# A nanobody against a Telluribacter START domain protein

The surface this nanobody covers has two main parts: a helical stretch bearing tryptophan, methionine and lysines, and a neighbouring loop rich in proline and aromatic residues. It belongs to a START domain-containing protein from Telluribacter, of which the sequence here may be a single domain.

Target: MRSILLLIAFLILPVADDWEKEYTKNNIAVYTRNVDGSRFKSAKAETTYGSSWQNLQQMLFKPEIYSDLINNCESSEMVKAIDQDSFIAYLTFDSPWPFENRDVYIHFTSRMDNGNLVINLKEDESYDKKDEYVRIENLRGEWIINGSGGNTAASFTFFMNPGGSISPWMVNKKADVIVFNILLNIKNRL

Starting nanobody: QVQLQESGGGLVQAGGSLRLSCAASGQTNSIYAVGWFRQAPGKEREFVALIDSEEGTTYYADSVQGRFTISRDNAETTVYLQMNSLKPEDTAVYYCAAIIEDENDPDDFYFYWGQGTQVTVSS

The predicted pose of the binder on its target:
Amino acid sequence: MRSILLLIAFLILPVADDWEKEYTKNNIAVYTRNVDGSRFKSAKAETTYGSSWQNLQQMLFKPEIYSDLINNCESSEMVKAIDQDSFIAYLTFDSPWPFENRDVYIHFTSRMDNGNLVINLKEDESYDKKDEYVRIENLRGEWIINGSGGNTAASFTFFMNPGGSISPWMVNKKADVIVFNILLNIKNRL
Amino acid sequence: QVQLQESGGGLVQAGGSLRLSCAASGQTNSIYAVGWFRQAPGKEREFVALIDSEEGTTYYADSVQGRFTISRDNAETTVYLQMNSLKPEDTAVYYCAAIIEDENDPDDFYFYWGQGTQVTVSS
Repeated sequence: MRSILLLIAFLILPVADDWEKEYTKNNIAVYTRNVDGSRFKSAKAETTYGSSWQNLQQMLFKPEIYSDLINNCESSEMVKAIDQDSFIAYLTFDSPWPFENRDVYIHFTSRMDNGNLVINLKEDESYDKKDEYVRIENLRGEWIINGSGGNTAASFTFFMNPGGSISPWMVNKKADVIVFNILLNIKNRL
Repeated sequence: QVQLQESGGGLVQAGGSLRLSCAASGQTNSIYAVGWFRQAPGKEREFVALIDSEEGTTYYADSVQGRFTISRDNAETTVYLQMNSLKPEDTAVYYCAAIIEDENDPDDFYFYWGQGTQVTVSS
């Protein structure tokens, strides 16, 4: 009884984790947090869209558009449709000289969980590396999407190690901007 | 414009020490961070150490953590890399970089690079 009451109090405060608020801009709230065992931070952005959650899902299930959503993404394509809830996409990213460009294979899986559409992203390590790219490792992300009355609340959480020679400082300085721009670019297209 | 001049490279035996210097000149007030990068033959240029301009926070690659120390002389805009317990795999050309926020593309960094200084660690 006492333990349940304490747990309810923490569940009523959904940011009981160590997320630090960075800003709210264009109705997009942006957060960062440290990740145990990593010098790379995780970032989260949250907003509402004036479009249905099905419209957002349809957009997110077309990886060919990701190069329009992610500012340094040069190319993006679906490489395997597994089923109606999962696919693998391949993305490439431009890096400033003298750093090499990056690539990644991402496995997307979706499910309904307590009225939310949850889309998980994880790098797929089963693909051979390519000579012209540094393979991104330890990538993970999560969309949490809930819709009501033709509007959508969306949250996107993201973490990656870009591999190779890129400084954690460089990645962490831009982590908030990356998630902010993804949510903003979606807002401009929905 | 920013110009960078590295110095302090040379030949040293394994287990030895070297101190690199990076002197910045020109329009240095826009520098966001200064870092050291290195490039061995046949490999990409890689991050070694960085010090930011705001709080002087330092960052290190895993391969040099605990052996290398980056520091700054605030009066002269000079950044140092103290390299202790050197190993043959530390052999590379070491480049200083000044990192500037690109006002026209805030999602990206703009770099000024020095010409590099050779460090050779013999076994």

Numbering runs sequentially along each chain, with no antibody scheme. All structures and binding effects are computed, not measured, and may be mistaken.

At the outset, the binder's three CDR loops meet the helical stretch around target W169, while its framework residues F37, R45 and W113 cover the loop at target W97, P98 and F99. Each candidate is built on the baseline, the best design so far, and compared with it.

## The binder's contacts around W169 and M170

The first candidate combines A33V, E101Q, F109L and F111V. Binder A33, in CDR1, rests on target W169. In CDR3, E101 grazes target K174, F109 lies against W169, M170 and K174, and F111 meets F99 and M170. The candidate is predicted to bind more weakly and has no reliable pose. Shrinking two aromatic side chains may remove useful nonpolar contact, but no single replacement can be blamed.

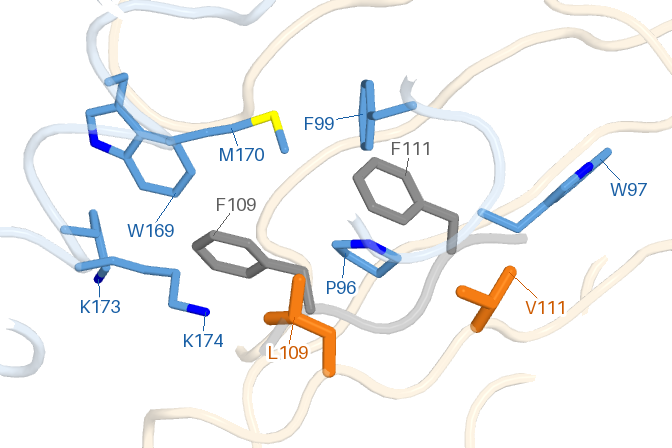
F109L and F111V near target F99, W169, M170 and K174, with old side chains in gray, new ones in orange and target residues in blue. In every panel, a dashed line is a polar contact in that particular model; the discussion ignores those that don't recur across predictions.

Next come A33L, Y59F, P106Q and F109E together. Binder A33, F109 and the CDR2 residue Y59 all touch target W169, and the backbone of P106, in CDR3, hydrogen-bonds to target K174. This combination comes out behind in the prediction, with its placement uncertain. A charged glutamate is probably a poor partner for W169 and M170, though the other replacements could also be responsible.

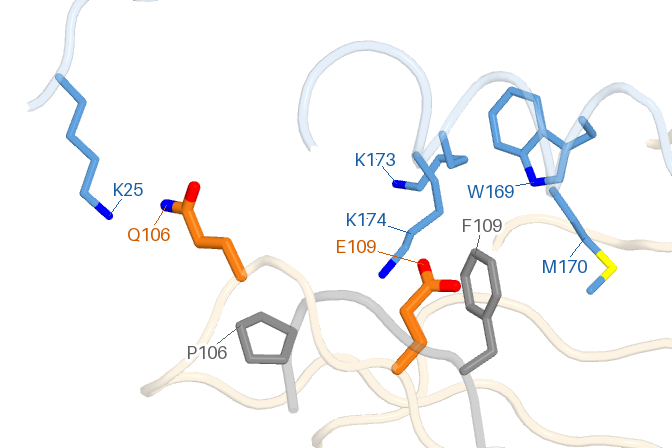
F109E and P106Q near target W169, M170, K173 and K174.

A33L is then tried alone, lengthening the methyl group that sits against target W169. The prediction puts it behind the baseline, and no dependable binding geometry emerges. The likely issue is space: alanine already reaches the tryptophan, so a larger, branched side chain may crowd it.

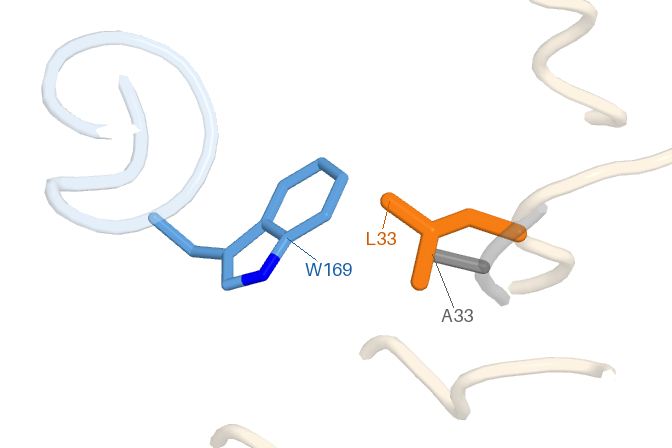
A33L beside target W169.

Y59M exchanges the CDR2 tyrosine lying against target W169 for a flexible, nonpolar chain. The variant is predicted to bind more weakly. Its pose is too uncertain to read contacts from, but methionine may be unable to reproduce the broad, rigid face of an aromatic ring.

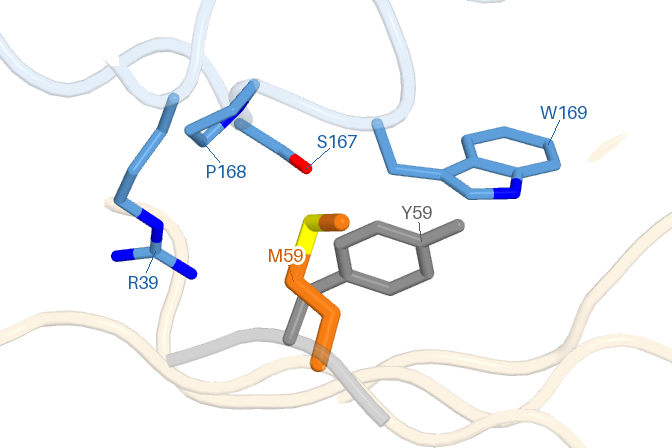
Y59M near target R39, P168 and W169.

Y59R puts a positive charge in place of the same tyrosine against target W169. It comes out behind in the prediction, without a trustworthy pose. Arginine can stack on tryptophan, but here it may be repelled by nearby target R39, and like methionine it gives up the ring.

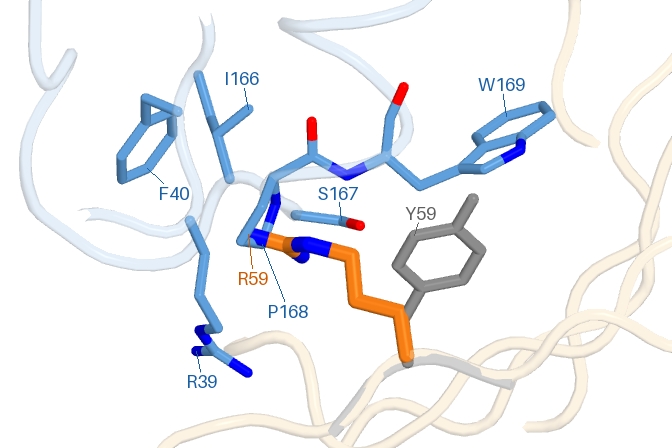
Y59R, laid onto the baseline pose, near target R39, P168 and W169.

L50F introduces a ring at another CDR2 position, where leucine contacts target W169. Weaker binding is predicted, and the nanobody finds no convincing placement. Both side chains are hydrophobic, so shape is the more plausible cause: phenylalanine may not fit where leucine does.

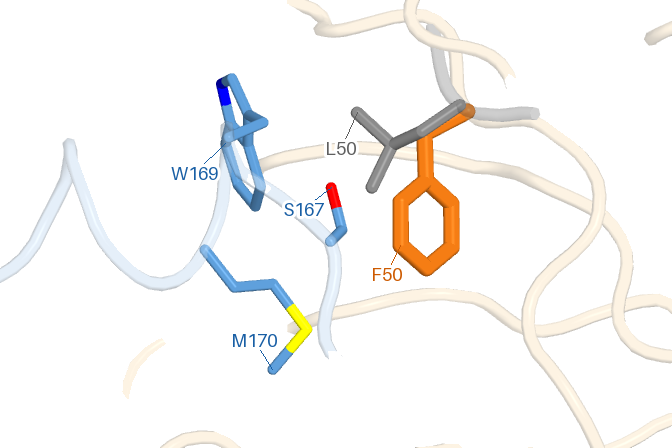
L50F near target S167, W169 and M170.

F109V shortens the CDR3 side chain that spans target W169, M170 and K174. This candidate falls behind in the prediction, with no well-defined pose. Valine probably cannot reach across that patch, an explanation also consistent with the earlier combinations carrying leucine or glutamate here.

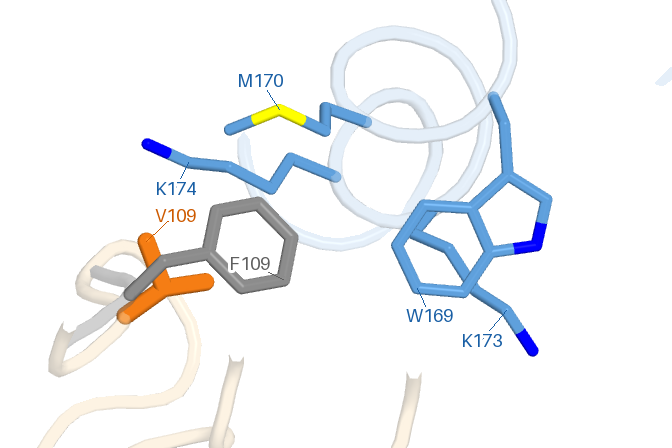
F109V near target W169, M170, K173 and K174.

D52L replaces a CDR2 aspartate that only brushes target W169 with a hydrophobic residue of similar size. It is predicted to bind more weakly, and its position on the target is unresolved. So light a contact does not explain the result; the aspartate might help hold the shape of CDR2.

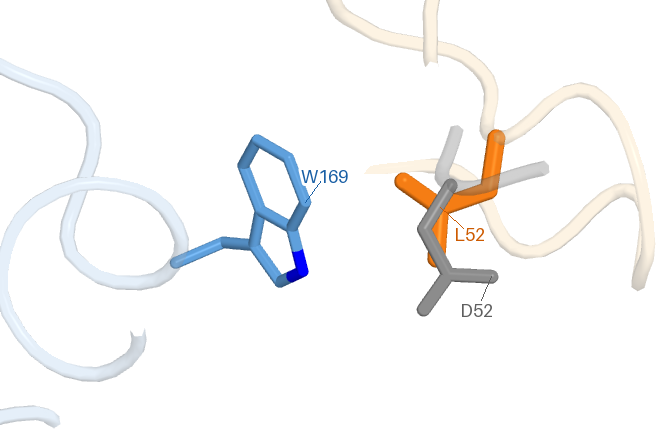
D52L beside target W169.

## W169 and the neighbouring lysines

Y32D swaps the CDR1 tyrosine that lies against target W169 and K173 for a short acidic side chain. The candidate is predicted to bind more tightly and becomes the baseline. D32 keeps the contact with W169 but not with K173, which now forms a salt bridge with binder E101. Removing the ring may free the lysine to reach that partner, and extra negative charge plausibly suits this basic patch.

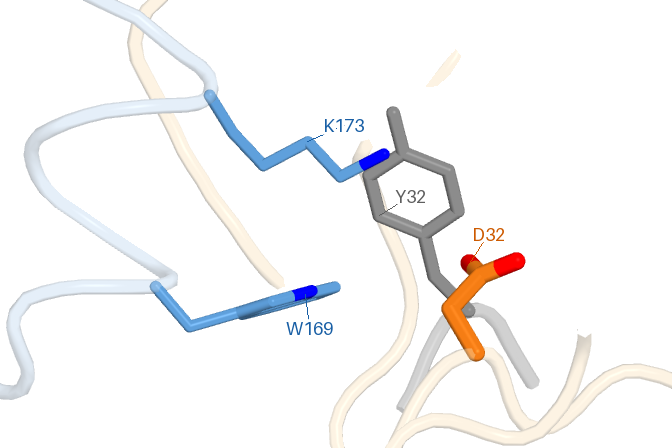
Y32D near target W169 and K173.

Y59R is tried on this D32 baseline, again replacing the tyrosine against target W169. It comes out behind in the prediction and lacks a credible pose. The same outcome in both backgrounds supports the inference that arginine is a poor substitute for the ring here.

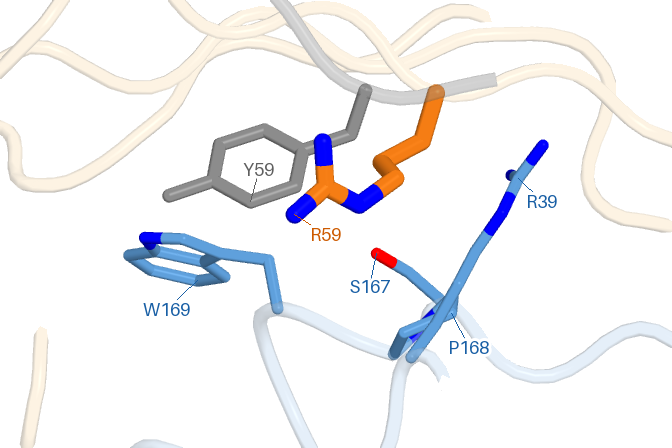
Y59R in the D32 background, near target R39, P168 and W169.

## CDR3 along K173, K174 and V177

E101F replaces the CDR3 glutamate that both lies against target K173 and forms a salt bridge with it. The prediction places this candidate ahead, and F101 is carried forward. The ring stays against K173 without the charge pairing. Binder D108 gains side-chain packing and a salt bridge with target K174, while binder P106 loses a contact with target V177.

Lysine has a long hydrocarbon stem beneath its charged tip, and a ring can cover that stem. This contact, together with the new pairing at D108, may outweigh the lost salt bridge.

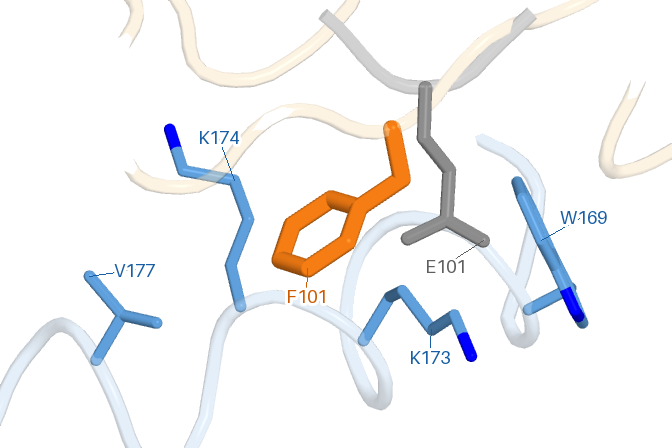
E101F near target W169, K173, K174 and V177.

The next candidate carries S53L and E54S in CDR2, with E103R and D107G in CDR3. Neither binder S53 nor E54 has a consistent target contact. E103 forms a salt bridge with target K25, and D107 by now only skims target P96 and K174. The set is predicted to bind more tightly, so all four replacements enter the baseline.

L53 and S54 still make no lasting contact. R103 forms a salt bridge with target D176, although it also sits near the like charge of K173, and G107 lightly touches K174 and V177. Elsewhere, binder D52 gains a hydrogen bond to target W169, F101 extends onto K174, and the P106 backbone hydrogen-bonds to N181. Binder D108 stops packing against K174 but keeps its salt bridge. A repositioned CDR3 may account for the gain, but no replacement is tested separately.

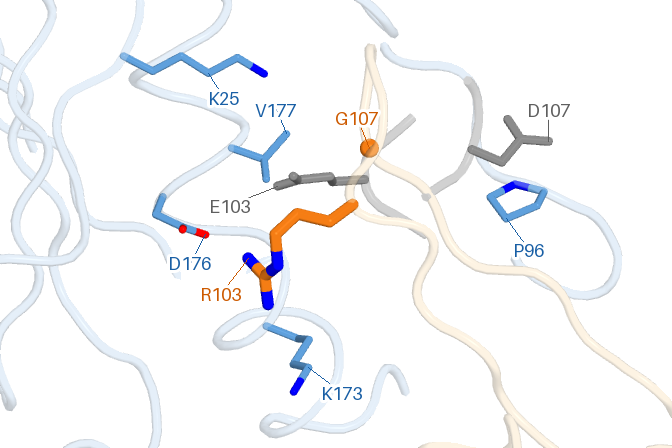
E103R and D107G near target K25, K173, D176 and V177.

N29D, E55N, R103P and D108T are then applied together. Binder N29 in CDR1 and E55 in CDR2 do not regularly meet the target, whereas R103 pairs with target D176, close to K173, and D108 pairs with target K174. This candidate is predicted to bind far more weakly and is dropped.

None of the new residues holds a stable target contact. The contact of binder F101 with K174 and the hydrogen bond from P106 to N181 also disappear. Losing both salt bridges probably loosens CDR3, and proline may distort it, though the individual effects cannot be separated.

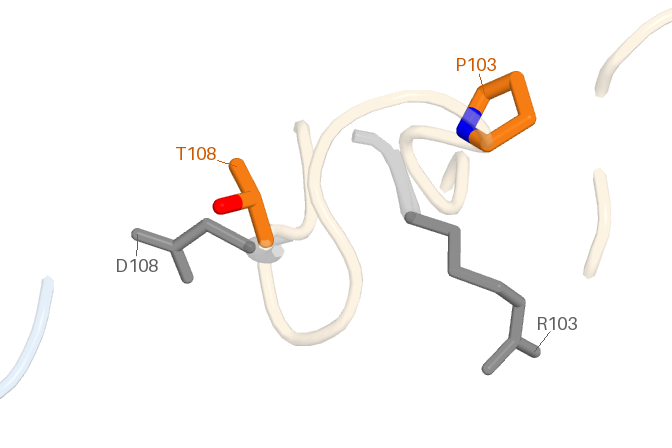
R103P and D108T, with the baseline binder laid onto the new pose and no target residue close enough to be drawn.

P106G replaces the rigid CDR3 proline whose backbone hydrogen-bonds to target N181. It comes out ahead in the prediction and joins the baseline. G106 loses that bond and makes only glancing contact with target N71, K174, V177 and N181. Binder D32 now lies against target K173 and forms a salt bridge with it, and binder Y59 reaches target P168.

In the framework, binder F47 loses a backbone hydrogen bond with target S165, and binder E44 moves away from target E100, ending a close approach of like charges. Changes this widespread suggest that a more flexible loop lets the whole nanobody settle differently.

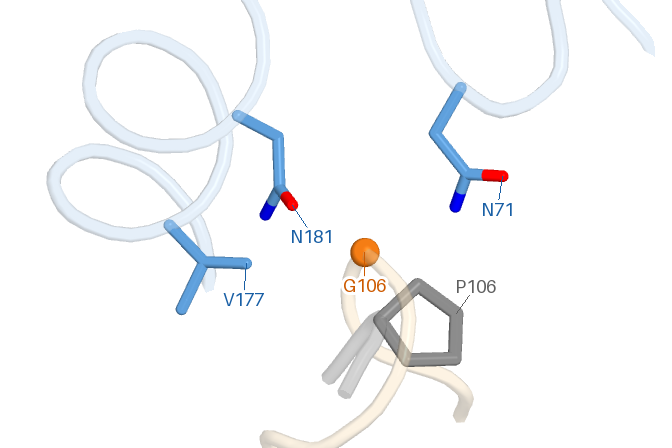
P106G near target N71, V177 and N181.

F109V is tried on the reshaped CDR3, where the phenylalanine now covers target W169, M170 and K173. Much weaker binding is predicted, and the complex has no reliable pose. The large ring appears to matter in both backgrounds, probably because valine leaves this patch poorly covered.

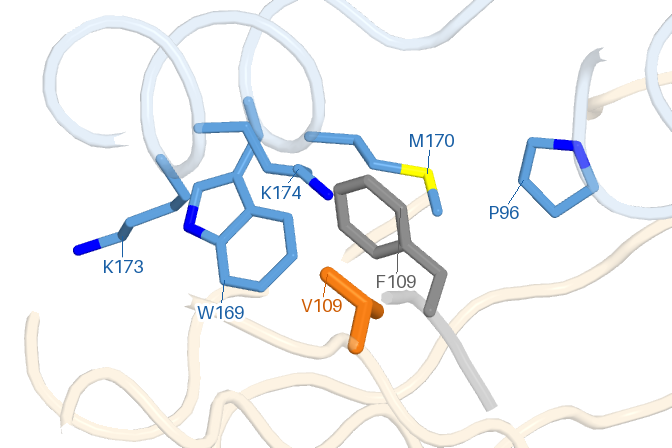
F109V in the G106 background, near target W169, M170, K173 and K174.

## The interface as a whole

The best design carries Y32D, S53L, E54S, E101F, E103R, P106G and D107G. It is predicted to bind far more tightly than the starting nanobody, with moderate confidence in the modelled interface.

Final nanobody: QVQLQESGGGLVQAGGSLRLSCAASGQTNSIDAVGWFRQAPGKEREFVALIDLSEGTTYYADSVQGRFTISRDNAETTVYLQMNSLKPEDTAVYYCAAIIFDRNDGGDFYFYWGQGTQVTVSS

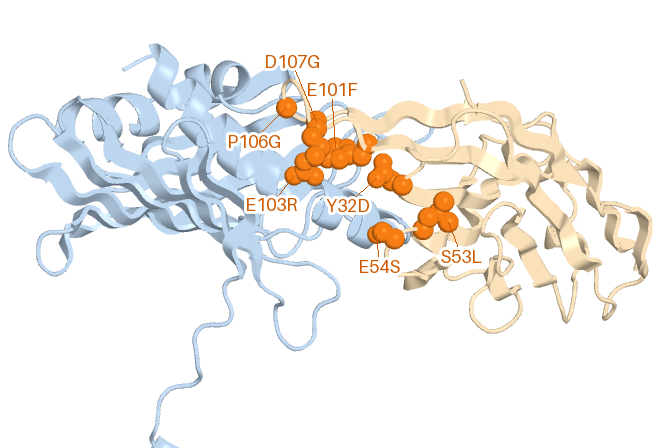
The final complex, with the target in pale blue, the binder in pale orange and side chains that differ from the start as orange spheres.

The predictions favor a closely fitted set of binder residues around target W169: small A33, aliphatic L50, hydrogen-bonding D52, and aromatic Y59 and F109. Binder I99 also touches this tryptophan, while F37, R45, F111 and W113 cover the target loop from P96 to F99, though none of these five is tested alone.

Along the target's charged helical surface, the predictions favor an acid at binder position 32 near K173, an aromatic ring at 101 across K173, K174 and V177, and flexible glycine at 106. Arginine at 103, facing target D176, and glycine at 107 are supported only as part of a group. The replacements to avoid, by these predictions, are bulkier residues at binder positions 33 and 50, leucine at 52, methionine or arginine at 59, and a small side chain at 109. Removing the charges at 103 and 108 together also looks risky.